The target is the polyhydroxyalkanoic acid system protein from Sandaracinomonas limnophila.

Target sequence: MEMKAKEVINYIGELRKKVIEKYSDSEYLIEIEWNGAIQAHSIKFGMDYSTQELEMILPIVWERGAEKAGQKLQILLEQYQKQNGYLKG

Starting minibinder sequence: MSAEEVQELVMEEMKEERREQRAFLKKVLKEDPDKKLEDEVFDRIDEFQERFHEKMTAAILELAEE

Computed backbone of the complex, before any changes:
Amino acid sequence: MEMKAKEVINYIGELRKKVIEKYSDSEYLIEIEWNGAIQAHSIKFGMDYSTQELEMILPIVWERGAEKAGQKLQILLEQYQKQNGYLKG
Amino acid sequence: MSAEEVQELVMEEMKEERREQRAFLKKVLKEDPDKKLEDEVFDRIDEFQERFHEKMTAAILELAEE
């Protein structure tokens, strides 16, 4: 368990350095690039929003984008498990 | 590495991620005092991050077991 956990943690650390999902919301014209830690790496606004608009819109777009990035990360982790299981086995 | 050690590492990463995300959003908004978001918005964002980190911890432990 010690070696496998360390390997998984190192892999996730490498994913943090990469954009794993680019989410573009056509309803609100906001584009967010997500890394492997589900952090917003870049945000582009298609229009100039007021603070009141951002308070309403940003949580919505954030939730949508984070969900998509989370789905992508799950796929990447499943692929990692299959690759390492075959290589060790 | 034990399950407790994995959870501690993920929790430390989560603390840094919250600080980084808040600084990032302030930069994107150009630190305009008139565009200061309500704390509730940041709380909602933090909630999504916490749920993600719980899933990440579980996934790491699952991958470490066979």

Every structure and binding outcome described here is a computational prediction, not a measurement.

Binder P33 makes no steady target contact, while E38 lies against target E55 and shares a backbone hydrogen bond with it. Is P33L/E38S expected to increase affinity?

Yes, a large increase is expected, and this variant becomes the baseline. L33 packs against target F45, and S38 keeps the hydrogen bond. Both the added hydrophobic contact and the removal of a negative charge beside target E55 may help.

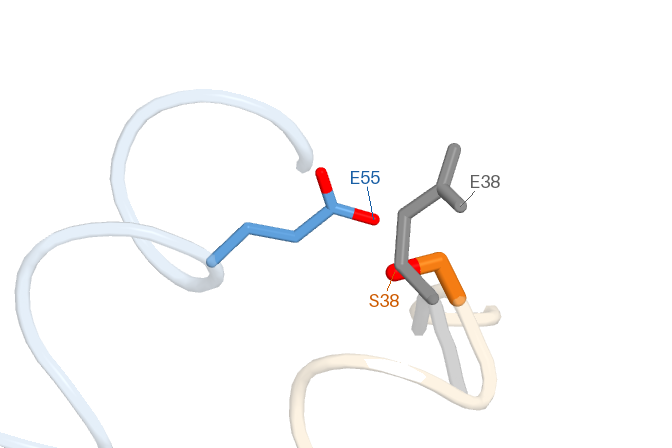
E38S beside target E55, with the old side chain gray, the new one orange and the target residue blue. Here and below, any dashes link polar atoms that lie close in one sampled model; the text follows the consensus of the predictions, so the two can differ.

Binder L25 touches target W62, and I45 touches target L58, P59 and W62. Should I expect L25A/I45T to boost binding?

No, expect a steep decline. No reliable bound arrangement emerges. Small alanine and polar threonine probably cover this hydrophobic patch poorly.

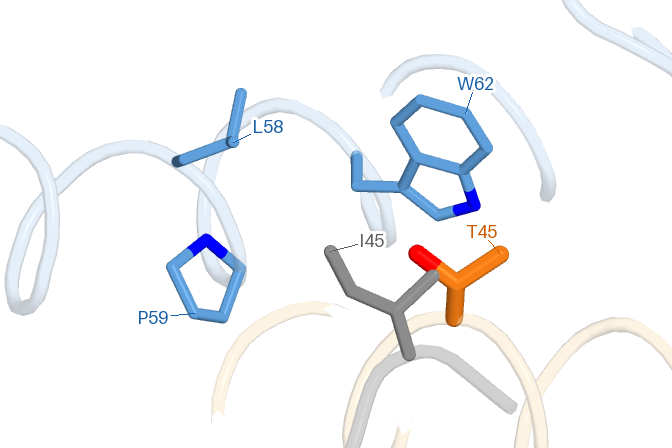
I45T laid onto the baseline's pose, with target L58, P59 and W62.

Binder L37 rests against target T51, L54 and E55, and I45 against target L58, P59 and W62. Does L37M/I45V strengthen the binder's hold?

No, predicted binding gets weaker. M37 keeps the same partners, but V45 reaches only target W62, suggesting that valine is too short here.

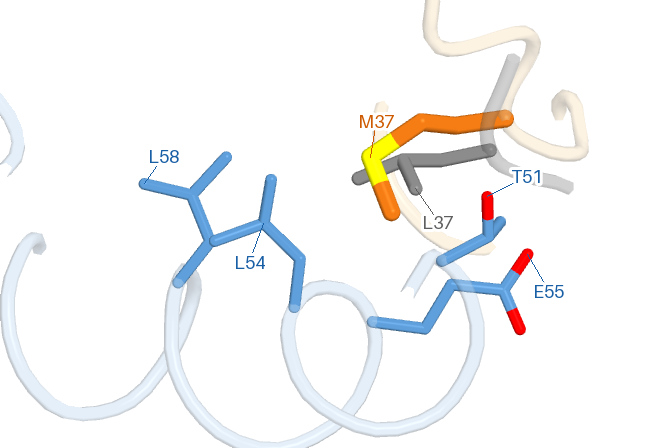
L37M with target T51, L54, E55 and L58.

Binder F24 lies across target A40, H41, S42 and I43, and F52 meets target A66 and G70. Is F24S/F52I expected to increase affinity?

No; a large decrease is expected. The binder shifts, S24 touches target Q39 and hydrogen-bonds to the A40 backbone, and I52 only grazes the target. Losing the broad ring against the target's strand is a plausible cause.

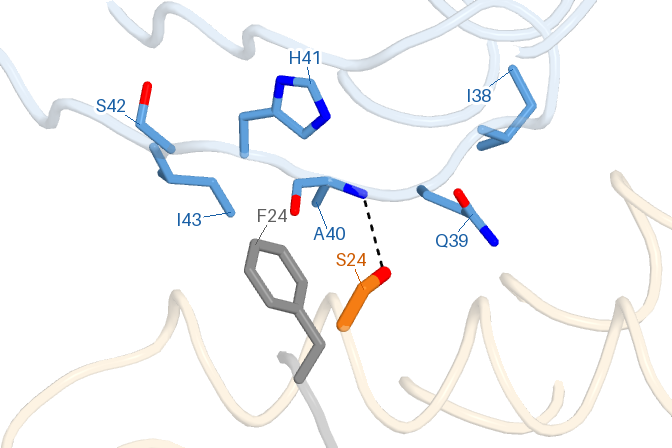
F24S with target I38 through I43.

Binder E13 forms a salt bridge with target R16, and S38 a backbone hydrogen bond with target E55. Should I expect E13T/S38A to boost binding?

No, expect a sharp decline. The binder can no longer be placed with confidence. Threonine cannot pair charges with arginine, and alanine may alter the binder's loop, but either explanation is tentative.

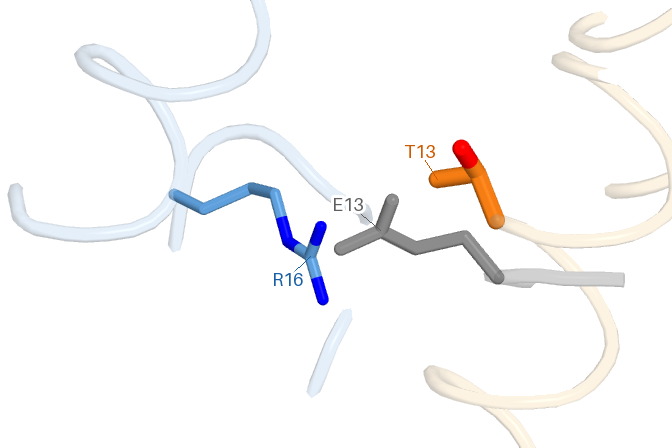
E13T with target R16.

Binder S38 has its backbone bond to target E55, while I60 sits against target V8 and I12. Does S38R/I60L strengthen the binder's grip?

No, modelled binding gets much weaker. There is no trustworthy complex to explain why. Bulky arginine may not suit the loop, or leucine's different branching may fit the target helix poorly.

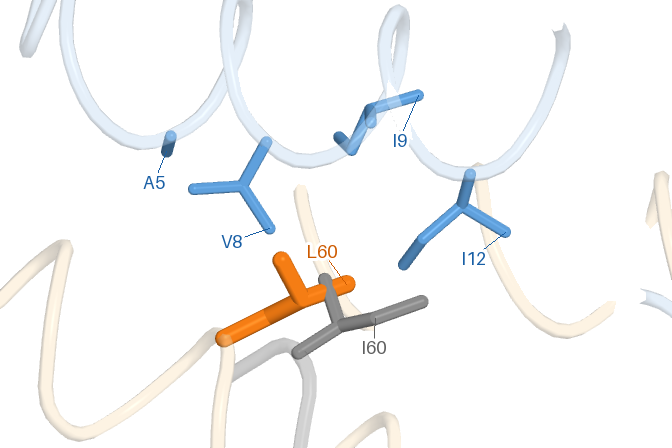
I60L with target A5, V8, I9 and I12.

In the binder's first helix, L25 contacts target W62, and L29 just brushes target F45, L54 and L58. Is L25I/L29F expected to increase affinity?

No; a decrease is expected. I25 retains its partner and F29 packs against all three of its neighbours, but binder L37 loses target T51 and L54. The larger ring may gain contact at the loop's expense.

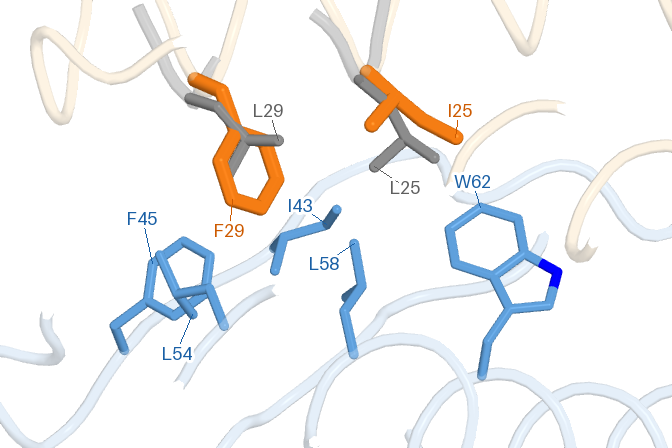
L25I/L29F with target I43, F45, L54, L58 and W62.

Binder F24 covers target A40 through I43, and I45 covers target L58, P59 and W62. Should I expect F24W/I45L to boost binding?

Yes, a boost is likely, and both substitutions join the baseline. Each position keeps its partners, and binder L25 gains target I43, although binder E13 loses its salt bridge. A broader ring and a reshaped, equally large hydrophobic side chain may fill these surfaces better.

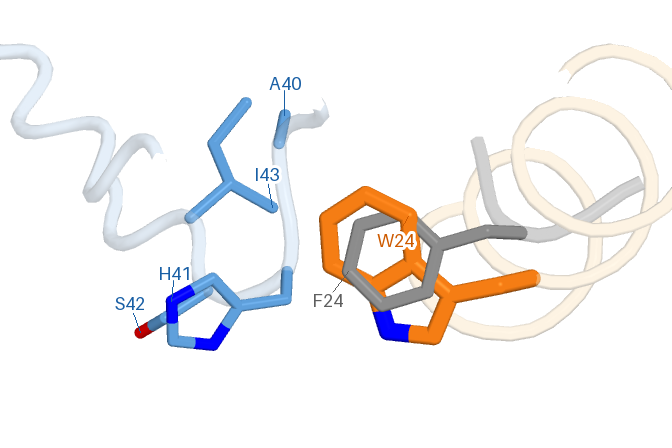
F24W with target A40, H41, S42 and I43.

Binder D32 has no steady target partner, while M56 touches target A37 and L73. Does D32Y/M56I strengthen binding?

No, binding is predicted to weaken. Y32 finds no partner either, I56 keeps only target L73, and binder I60 loses target Y11 and L77. Reduced packing along the binder's second helix may be the cost in this sequence.

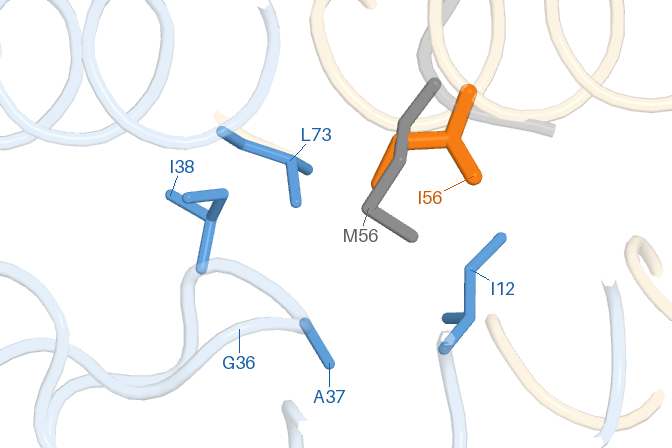
M56I with target I12, G36, A37, I38 and L73.

Binder Q21 touches target W62 and hydrogen-bonds to the A40 backbone. Along the second helix, F52 meets target I38, A66, E67 and G70, M56 meets target A37 and L73, and L63 meets target L77, Y80 and Q81. Is Q21T/F52Q/M56I/L63I expected to increase affinity?

Yes, an increase is expected, making this the baseline. T21 keeps target W62, and Q52 keeps target I38, A66 and E67. I56 now reaches target L73, Q74 and L77, while I63 touches target V8, L77 and Q81. The helix may seat better, and the effect of M56I appears to depend on its neighbours.

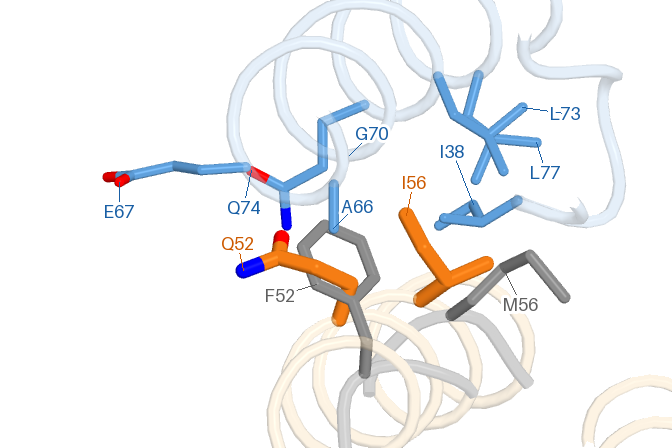
F52Q/M56I with target I38, A66, E67, G70, L73, Q74 and L77.

Binder T21 contacts target W62, and Q52 contacts target I38, A66 and E67. Should I expect T21F/Q52F to boost binding?

No, expect a large decline. F21 still meets target W62, but F52 trades target A66 and E67 for G70, and binder E20 loses a hydrogen bond to target Q39. Two added rings may crowd the interface.

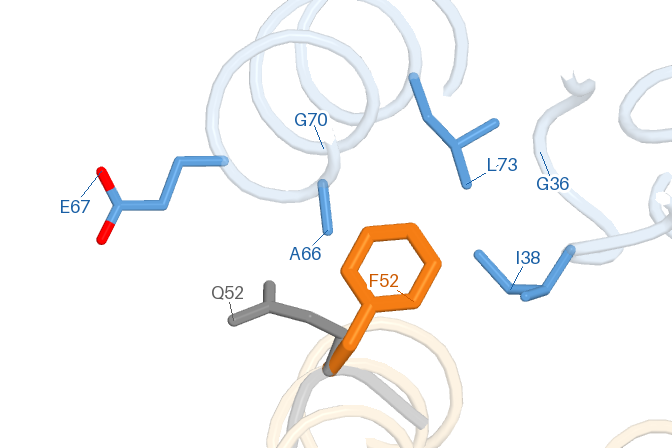
Q52F with target G36, I38, A66, E67, G70 and L73.

Binder E17 touches target A37, forms a salt bridge with target R16 and shares a backbone hydrogen bond with target Q39. Binder A59 scarcely reaches target L77. Does E17A/A59K strengthen the binder's hold?

Yes, predicted binding strengthens, and this variant becomes the baseline. A17 gives up the salt bridge but keeps the backbone bond. K59 lies along target Q74, L77 and E78 and hydrogen-bonds to target Q81, while binder Q49 gains contacts with target W34 and W62. These additions probably outweigh the lost charge pair.

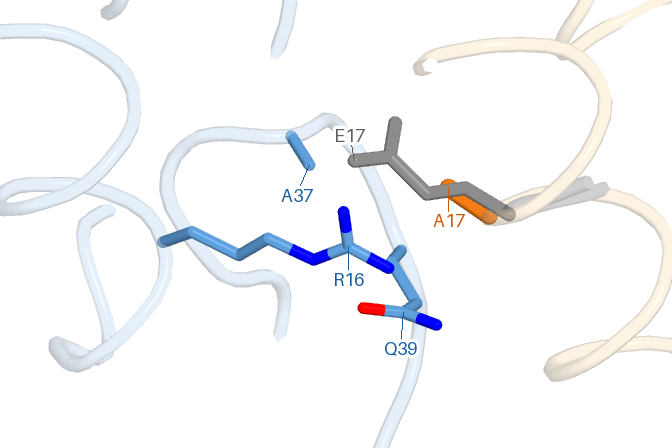
E17A with target R16, A37 and Q39.

Binder A17 touches target Q39, K35 engages target Y49, S50, T51 and L54, Q52 meets target I38, A66 and E67, and E66 has a backbone hydrogen bond with target K4. Is A17Y/K35R/Q52I/E66L expected to increase affinity?

No; little change is expected, so the baseline stays. Y17 adds target R16 and A37, R35 adds a salt bridge to target D48, I52 keeps the same partners, and L66 moves to target M1. Losses elsewhere, including binder Q49's hydrogen bond to target W62, may offset the gains.

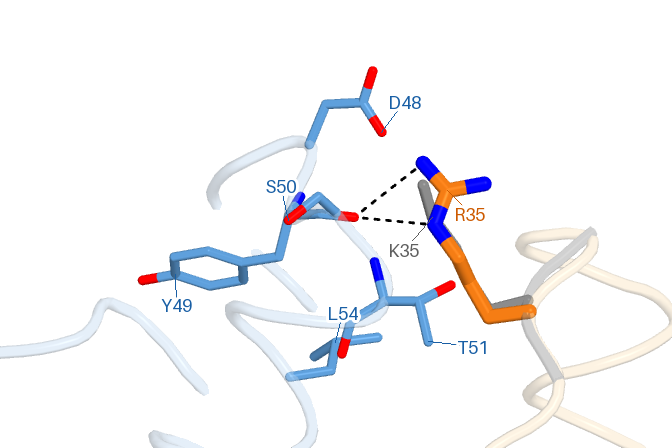
K35R with target D48, Y49, S50, T51 and L54.

Neither Q7 nor D32 of the binder contacts the target steadily. Should I expect Q7R/D32Y to boost binding?

No, expect essentially no change, and the baseline is kept. Neither new side chain engages the target, which probably explains the indifference.

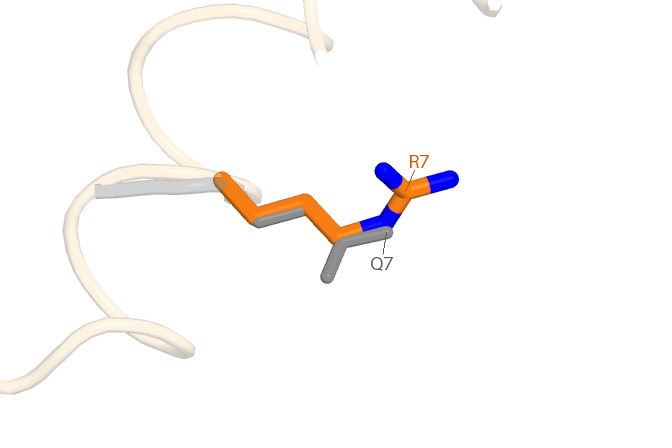
Q7R, with no target residue close enough to draw.

Binder Q52 rests on target I38, A66 and E67, while H53 touches target I38 and hydrogen-bonds to the target's A37 backbone. Does Q52N/H53R strengthen the binder's grip?

No, computed binding gets far weaker. N52 retains only target I38, and R53 has no lasting contact. Asparagine may be too short to span the site, and arginine seems unable to replace histidine's compact fit.

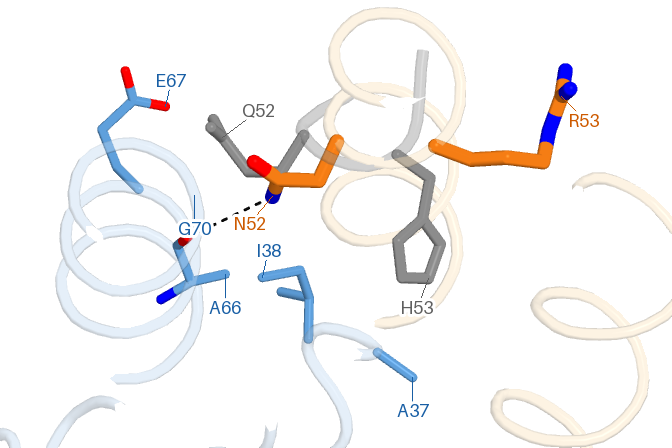
Q52N/H53R with target A37, I38, A66, E67 and G70.

Binder K35 engages target Y49 through T51 and L54, F48 covers target P59, W62 and E63, K55 skims target Q74, and I60 meets target V8 and I12. Is K35Q/F48L/K55R/I60E expected to increase affinity?

No; a decrease is expected. Q35 and R55 gain hydrogen bonds to target T51 and Q74, respectively, and L48 keeps its partners. E60 loses target V8 and pairs with target R16, which loses its salt bridge to binder E20. A charge at a hydrophobic site, or the loss of a ring, may cost more than the new bonds return.

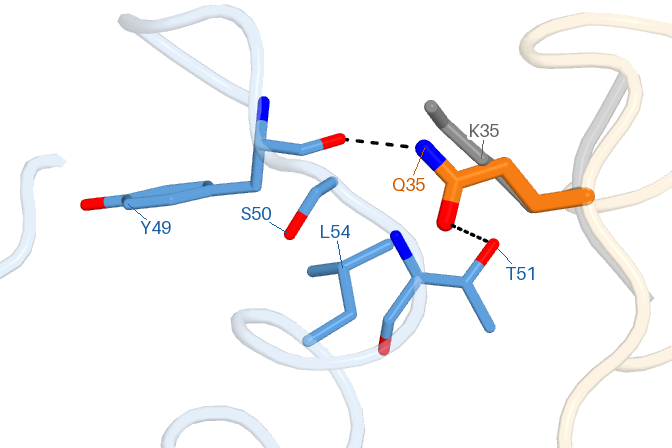
K35Q with target Y49, S50, T51 and L54.

The best design carries E17A/Q21T/F24W/P33L/E38S/I45L/F52Q/M56I/A59K/L63I. Its interface is confidently modelled, and it is predicted to bind far better than the start.

Final sequence: MSAEEVQELVMEEMKEARRETRAWLKKVLKEDLDKKLSDEVFDRLDEFQERQHEKITAKILEIAEE

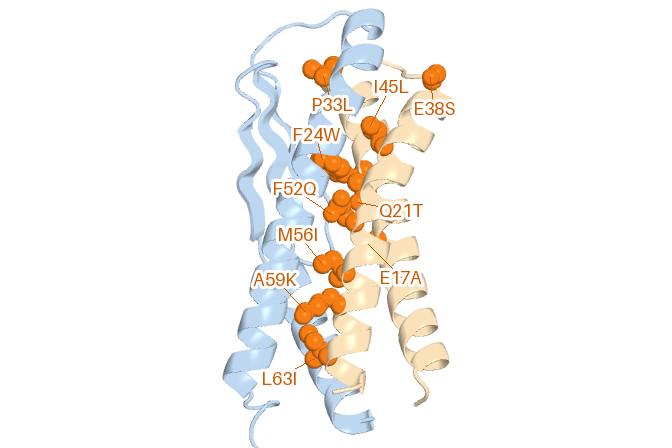
The final complex, with the target pale blue, the binder pale orange and the substituted side chains as orange spheres.

The predictions favor a hydrophobic framework, though substitutions are always tested together and individual credit remains an inference. On the binder, this means a large aromatic at 24 against target A40 through I43, and leucine at 33 against target F45. Binder L25, L45 and F48 surround target W62, while isoleucines at 56, 60 and 63 cover the target helices bearing V8, I12, L73 and L77.

The favored polar contacts come from binder E20 to target R16, Q49 to target W62, H53 to target A37, and K59 to target Q81. Small, neutral serine suits binder position 38 beside target E55. Lysine or arginine fits at 35, and glutamine or isoleucine at 52.

The predictions disfavor variants that shrink binder positions 24 or 45, put rings at both 21 and 52, shorten 52 while replacing H53, or replace S38 or I60. Extra contacts alone do not ensure better predicted binding, because each may displace another.